Biochemist: The target is an anti-sigma factor antagonist from Streptomyces, possibly just one domain of it, and the design is a 70-residue minibinder.

Target: MTVEITPDGTVAVGGEIDSAGAPRLYRSLRAALALHPEGVRLDLGGVTFCDCAGLRALLTARSAWLARAARVARRRSPGGHPALTPGTPLLLGPTSPRMARLLRLTGTEGLFLPPRAGRDQ

Starting design: PSPAELREDYRTLRRHDRELAEAIRRQKAKIRAAGNPSEEAIDYLAMLIELHGNVSRDLRKVIARMRAQA

The predicted pose of the binder on its target:
């Protein structure tokens, strides 16, 4: 498994994402989101396999960003409601067919897309 | 979808369903052991439960489609 963070805020992942690689993927996503707090683009075009550990790494990195964003918003506006629409911290870019099918089968694809306008299909 | 595609979807969903059930069990044990679990640990459990619900629902749909093709 390979993970690269490009200067433009793209996280490119290649190979098989399993329990051996999932912790490193998570740390790389957390680092990329620290460098690009507005969000990053996911290039999953090189992903040949992803198990549940890999899927959890994506979801956990997204959840950690959302929790931090809510905490920051509360400090700036005490009593304000945390925004549920601060953007899409992990925006899906190129995606291999196998990875795309996994995201659809697990019902998680929408978490990595902008608002559900008819993008394709 | 073809019968071969449905069987592949079944295998994928069944694998994730089993792994999520185990991950939920482990996370519940961590929360009980902590005594004062972090907000992050609680949020992670909620995410696992929601994902598991989605996977289980789609697994049932695939099983129903496979039975309808038999």
């Amino acid at each position: 498994m390979t993970v690269e963070i490009t200067p433009d805020g793209t996280v490119a992942v290649g190979g098989e994402i399993d329990s051996a690689g999932a912790p490193r993927l998570y740390r790389s996503l957390r680092a990329a989101l620290a460098l690009h707090p507005e969000g990053v683009r996911l290039d999953l075009g090189g992903v040949t396999f992803c198990d549940c550990a890999g899927l959890r790494a994506l979801l956990t990195a997204r959840s950690a960003w959302l929790a931090r964003a809510a905490r920051v918003a509360r400090r700036r506006s005490p009593g304000g409601h945390p925004a549920l629409t601060p953007g899409t911290p992990l925006l899906l870019g190129p995606t291999s067919p196998r990875m795309a099918r996994l995201l659809r089968l697990t019902g998680t694809e929408g978490l990595f897309l902008p608002p559900r306008a008819g993008r394709d299909q | 979808p073809s019968p071969a595609e449905l069987r592949e979807d079944y295998r994928t969903l069944r694998r994730h369903d089993r792994e999520l059930a185990e991950a939920i069990r482990r996370q519940k044990a961590k929360i009980r052991a902590a005594g004062n679990p972090s907000e992050e640990a609680i949020d992670y459990l909620a995410m696992l439960i929601e994902l598991h619900g989605n996977v289980s629902r789609d697994l049932r749909k695939v099983i129903a489609r496979m039975r309808a093709q038999a």

How does it sit?

Structural biologist: All structures and binding effects here are computed, not measured, and may be mistaken. Two binder helices meet the target. On the first, Glu8 and Asp9 form salt bridges with target Arg98 and Arg101, Thr12 and Leu13 rest on target Leu105, and His16 lies against target Asp51, Cys52 and Leu102. On the second, Met47, Leu48, Leu51 and Val55 cover target Leu55, Arg56, Leu59 and Thr106.

Biochemist: Does Glu19→Met with Met47→Tyr strengthen the binder's hold?

Structural biologist: No, predicted binding gets weaker. Glu19 hydrogen-bonds to the backbone of target Cys52, though near the like-charged Asp51, and Met47 touches target Leu59. The mutant has no reliable placement, so neither substitution can be singled out.

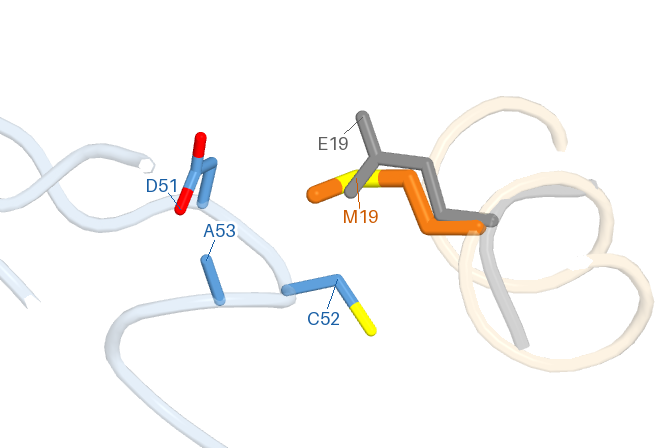
Glu19→Met overlaid on the earlier pose near target Asp51 and Cys52, with the old side chain gray, the new one orange and target residues blue. Dashes in these pictures mark polar contacts in a single prediction; the discussion ignores those that don't recur across predictions.

Biochemist: Is Met47→Ser with Leu51→Phe worth synthesizing for tighter binding?

Structural biologist: No, it is predicted to bind worse. Both original side chains touch target Leu59, and Leu51 also meets target Leu55. One shrinks as the other grows, but the resulting pose is too uncertain to interpret.

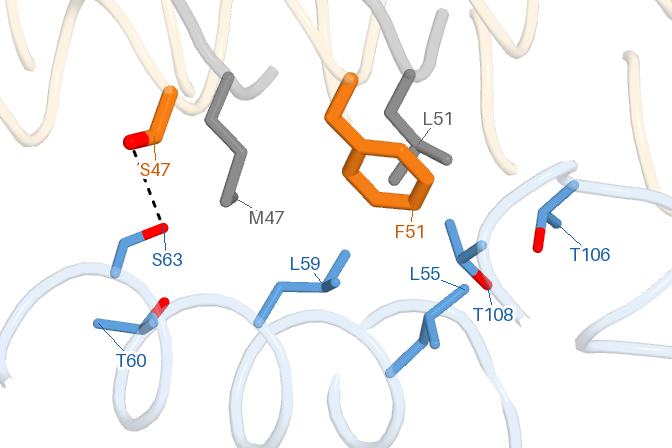
Leu51→Phe and Met47→Ser beside target Leu55, Leu59 and Thr60.

Biochemist: What does Asp9→Tyr with Glu19→Met do?

Structural biologist: Decline, as modelled. The acids behind the salt bridge to target Arg101 and the hydrogen bond to target Cys52 both go. That may be the cost, but no dependable pose emerges.

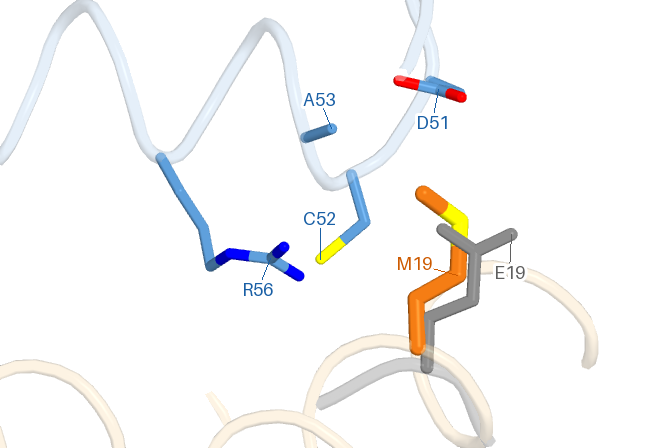
Glu19→Met overlaid on the earlier pose near target Asp51, Cys52 and Arg56.

Biochemist: Does Glu5→Phe with Glu8→Val strengthen binding?

Structural biologist: No, computed binding weakens. Glu5 only grazes target Arg101, while Glu8 pairs with target Arg98. Hydrophobic replacements cannot pair with arginine's charge, though the uncertain placement leaves the cause open.

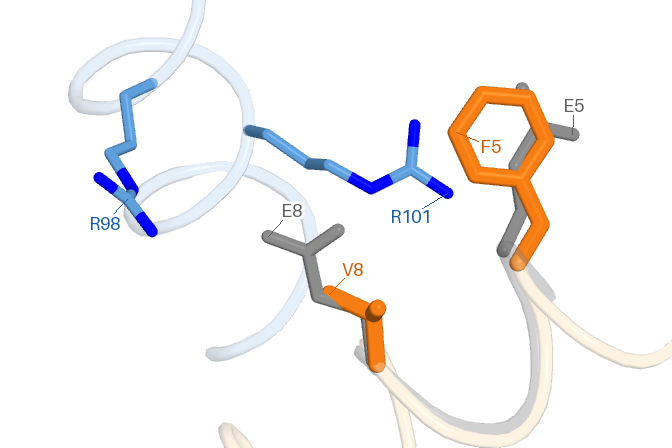
Glu8→Val and Glu5→Phe overlaid on the earlier pose near target Arg98 and Arg101.

Biochemist: Is Asn54→His worth making?

Structural biologist: No, the prediction is worse binding. Asn54 just brushes target Thr106 and Gly107, and the mutant cannot be placed with confidence. So light a contact doesn't explain the result.

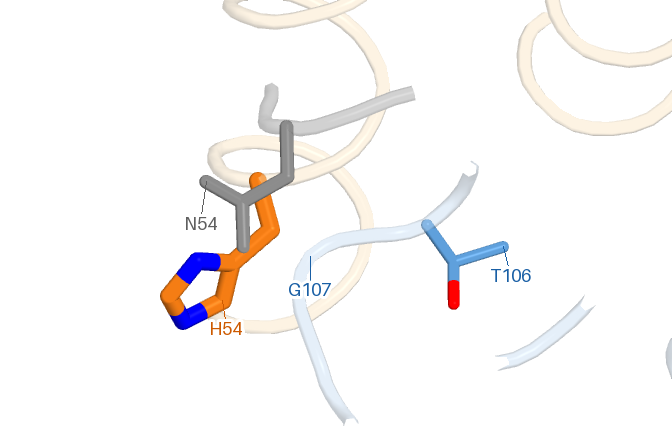
Asn54→His beside target Thr106 and Gly107.

Biochemist: A verdict on Asp17→Gly with Asp58→Asn?

Structural biologist: Improvement, and a large one in the prediction. Position 17 has no lasting target contact either way. Asp58 skims the target, whereas Asn58 hydrogen-bonds to the backbone of target Leu105. An amide can donate to a carbonyl where a carboxylate cannot, which plausibly helps, though the substitutions aren't separated. Both carry forward in the best design so far.

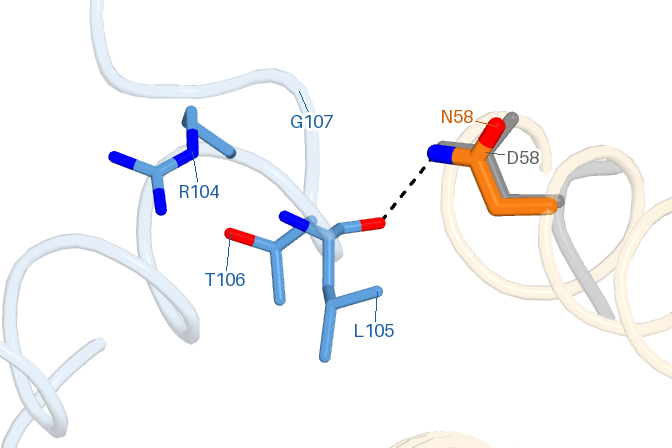
Asp58→Asn beside target Arg104, Leu105, Thr106 and Gly107.

Biochemist: Does adding Asp9→Asn and His16→Phe strengthen binding?

Structural biologist: Yes, predicted binding strengthens, and both are kept. Asn9 trades the salt bridge with target Arg101 for a hydrogen bond. Phe16 retains histidine's contacts and adds target Leu55 and Thr106, although binder Glu19 loses its backbone hydrogen bond. A nonpolar ring probably suits this largely hydrophobic patch, but either substitution could contribute.

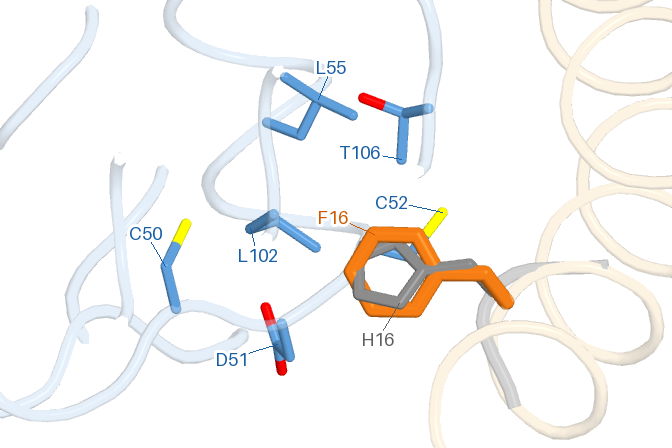
His16→Phe among target Asp51, Cys52, Leu55, Leu102 and Thr106.

Biochemist: Is Leu51→Phe alone worth synthesizing on that background?

Structural biologist: Yes, likely worth it: it is predicted to bind better and joins the best design so far. Leucine meets target Leu55 and Leu59; the ring also reaches Arg56, Thr106 and Thr108, apparently filling the space better. Binder Leu13 gains target Thr106, Met47 gains target Thr60, and Glu39 pairs with target Arg71. In exchange, Phe16 leaves target Leu55 and Asn54 loses a hydrogen bond to target Thr106. Evidently, the earlier decline alongside Ser47 doesn't rule out this ring.

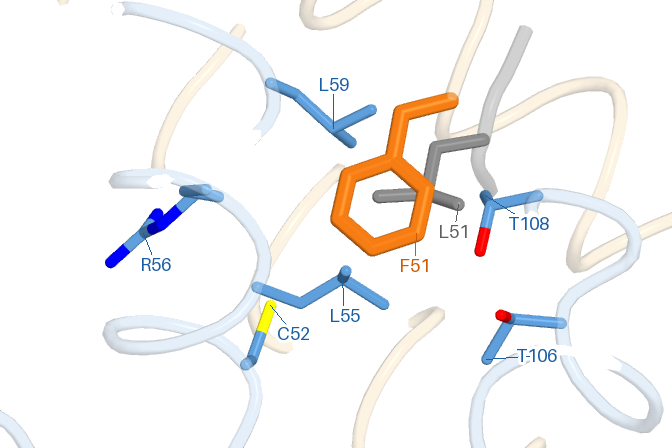
Leu51→Phe among target Leu55, Arg56, Leu59, Thr106 and Thr108.

Biochemist: Phe16→Leu with Tyr44→Gln?

Structural biologist: Decline, predicted to be steep. Leu16 keeps only target Cys52, losing Asp51, Leu102 and Thr106. Tyr44 rests on target Thr60, which Gln44 hardly reaches, and binder Leu13 loses target Thr106. Either missing ring could matter.

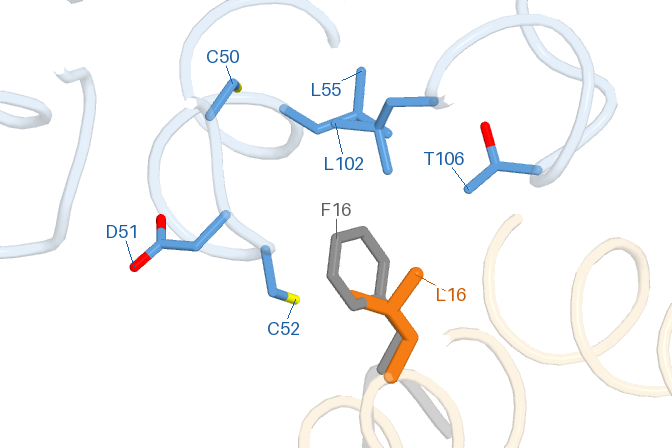
Phe16→Leu near target Asp51, Cys52, Leu102 and Thr106.

Biochemist: Does Asn54→His strengthen binding of the best design so far?

Structural biologist: No, predicted binding stays about the same, so Asn54 remains. Where asparagine brushes the surface, histidine hydrogen-bonds to the backbone of target Gly107 and lies against Thr108 and Leu111. Extra contacts need not bring a gain, and this substitution's effect seems to depend on its background.

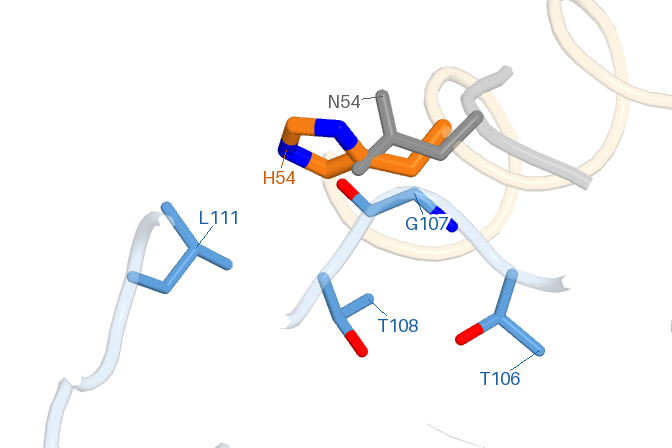
Asn54→His beside target Thr106, Gly107, Thr108 and Leu111.

Biochemist: Is Glu5→Arg worth making?

Structural biologist: Probably not; computed binding looks unchanged. Glu5 scarcely meets target Arg101. Arginine puts a like charge near it, and binder Asn9 loses its hydrogen bond there, suggesting this edge contributes little.

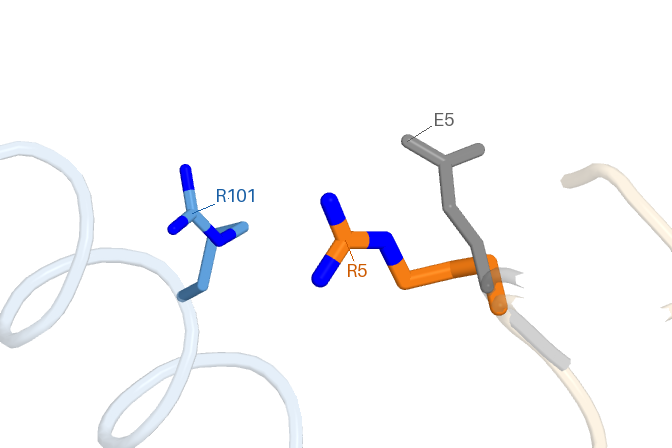
Glu5→Arg beside target Arg101.

Biochemist: A verdict on Phe16→Lys with Tyr44→Ile?

Structural biologist: Decline, and a large one as modelled. The rings against target Leu102 and Thr60 both go, and no trustworthy pose remains. Burying lysine's charge in phenylalanine's place would probably be costly, but Ile44 may share the blame.

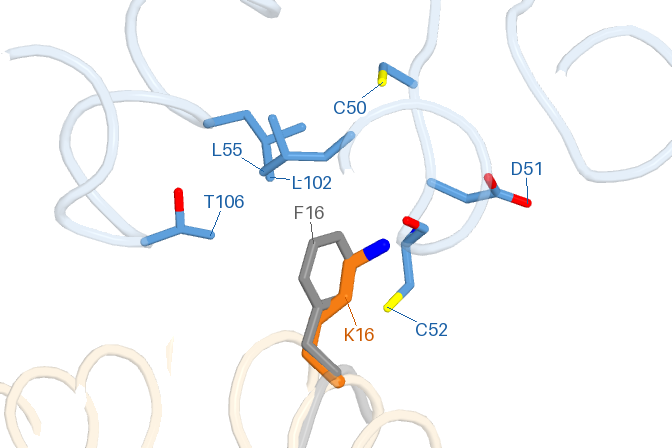
Phe16→Lys overlaid on the earlier pose near target Cys52, Leu102 and Thr106.

Biochemist: Does Phe16→His with Leu20→Val strengthen binding?

Structural biologist: No, predicted binding gets much weaker. His16 keeps target Asp51, Cys52 and Leu102 but misses Thr106. Leu20 covers target Cys52 and Arg56, while the shorter valine only grazes Cys52. Binder Ala23 picks up Arg56, apparently too little to offset the thinner packing.

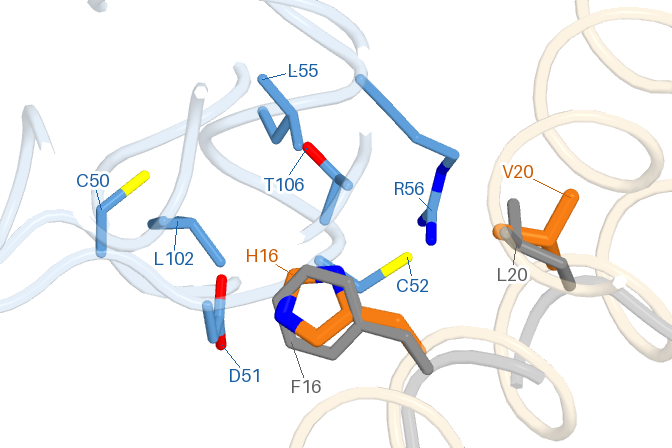
Phe16→His and Leu20→Val near target Cys52, Arg56, Leu102 and Thr106.

Biochemist: Is Glu5→Met with Phe16→Leu worth synthesizing?

Structural biologist: No, it is expected to bind far worse. Met5 grazes target Arg101 just as glutamate does. Leu16 again retains only target Cys52, and binder Leu13 again loses target Thr106. The repetition points to position 16, where hydrophobicity alone seems insufficient.

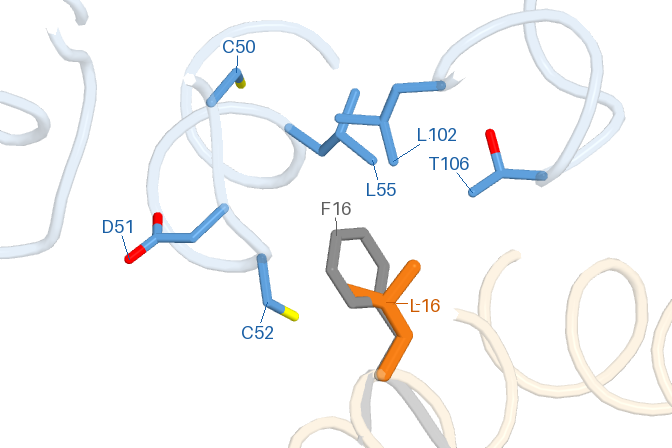
Phe16→Leu near target Cys52, Leu55, Leu102 and Thr106.

Biochemist: Phe51→Leu with Val55→Ser?

Structural biologist: Decline, a large one by prediction. Of the ring's contacts, Leu51 holds only target Leu55, and Ser55 gives up valine's contact with target Thr106. Binder Leu13 and Leu20 lose packing and the Glu39 salt bridge goes, though Phe16 regains target Leu55. Both smaller side chains may loosen the fit.

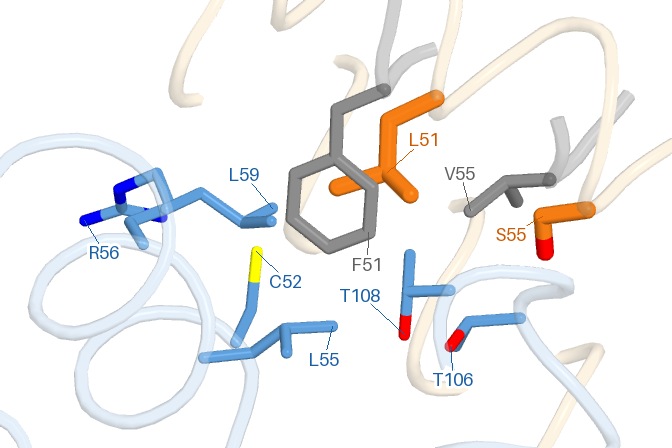
Phe51→Leu and Val55→Ser near target Leu55, Arg56, Leu59 and Thr106.

Biochemist: Does Phe51→Gln strengthen binding?

Structural biologist: No, modelled binding gets far weaker. Glutamine keeps only target Leu59, while binder Leu13 loses target Thr106 and Met47 loses target Thr60. Binder Glu39 switches to target Arg74, Glu40 takes over target Arg71, and Phe16 reaches target Leu55, without making up the loss. This lone substitution argues that the site needs nonpolar bulk.

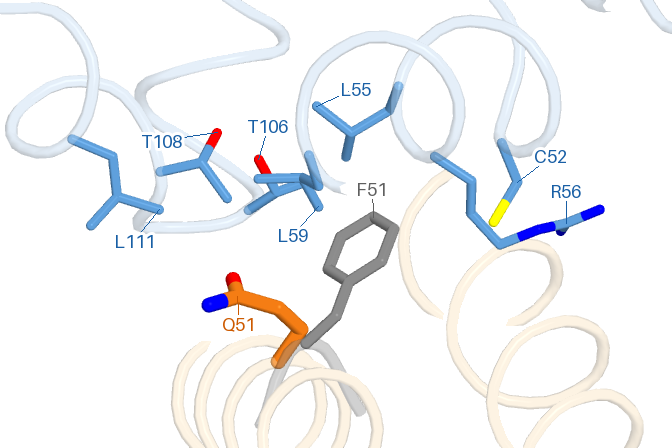
Phe51→Gln among target Leu55, Arg56, Leu59, Thr106 and Thr108.

Biochemist: Is Glu8→Tyr with Phe16→Thr worth making?

Structural biologist: No, it is predicted to bind much worse, with no reliable placement. Glu8 now only skims target Arg101, so I suspect the small, polar threonine, which could hardly span target Cys52, Leu102 and Thr106 as the ring does.

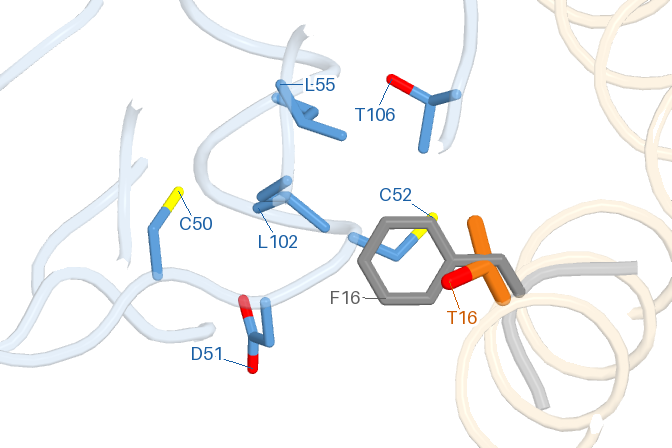
Phe16→Thr overlaid on the earlier pose near target Cys52, Leu102 and Thr106.

Biochemist: A verdict on the effect of Phe16→Trp?

Structural biologist: None, or little, in the prediction, so Phe16 stays. Tryptophan keeps phenylalanine's contacts and adds target Leu55, but binder Glu19 leaves target Cys52 and Asn58 loses its backbone hydrogen bond. The larger ring seems to fit, with gains and losses perhaps cancelling.

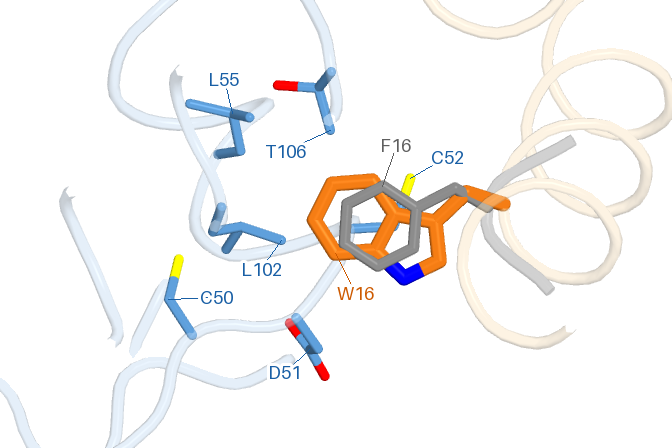
Phe16→Trp among target Asp51, Cys52, Leu55, Leu102 and Thr106.

Biochemist: Does Glu5→Arg with Glu8→Met strengthen binding?

Structural biologist: No, computed binding stays about the same, and neither is kept. Both glutamates graze target Arg101; Arg5 brings a like charge near it and Met8 makes no lasting contact. Binder Asn9 and Asn58 lose their hydrogen bonds, so neither bond looks indispensable here.

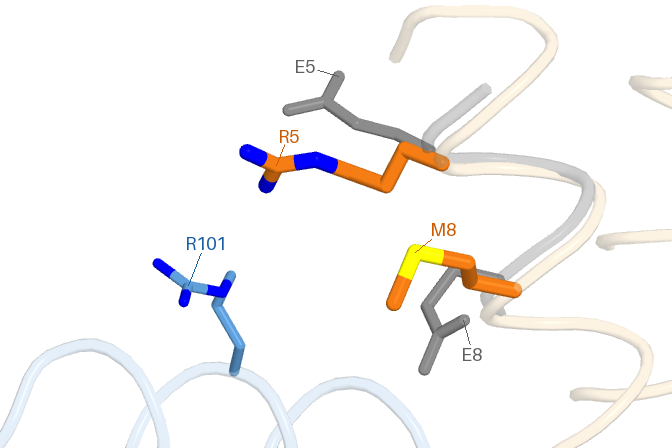
Glu5→Arg and Glu8→Met near target Arg101.

Biochemist: Which design is best overall?

Structural biologist: The one carrying Asp9→Asn, His16→Phe, Asp17→Gly, Leu51→Phe and Asp58→Asn. It is predicted to bind far better than the start, with a confidently modelled interface.

Final design: PSPAELRENYRTLRRFGRELAEAIRRQKAKIRAAGNPSEEAIDYLAMLIEFHGNVSRNLRKVIARMRAQA

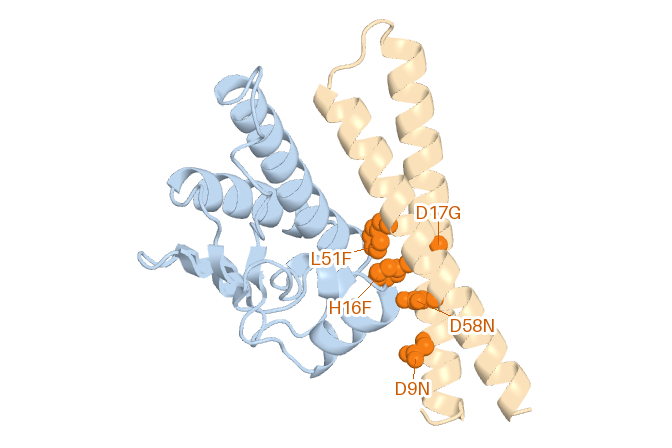
The final complex, with the target pale blue, the binder pale orange and side chains that differ from the start as orange spheres.

Biochemist: So what does this target want?

Structural biologist: The predictions favor a large aromatic side chain on each binder helix: phenylalanine or tryptophan at 16, against target Cys52, Leu102 and Thr106, and phenylalanine at 51, against target Leu55, Arg56, Leu59, Thr106 and Thr108. Binder Leu13, Leu20, Tyr44, Met47, Leu48 and Val55 supply the surrounding packing, though none is tested alone. They also favor the design with neutral asparagines at 9 and 58, beside target Arg101 and the Leu105 backbone, although each arrives with a partner substitution.

Binder positions 5, 8 and 54 tolerate some change in the improved design, without predicted gain. The predictions argue against smaller, polar or charged side chains at 16 and 51, against thinning the packing around them, and against counting on peripheral salt bridges to replace a well-fitted ring.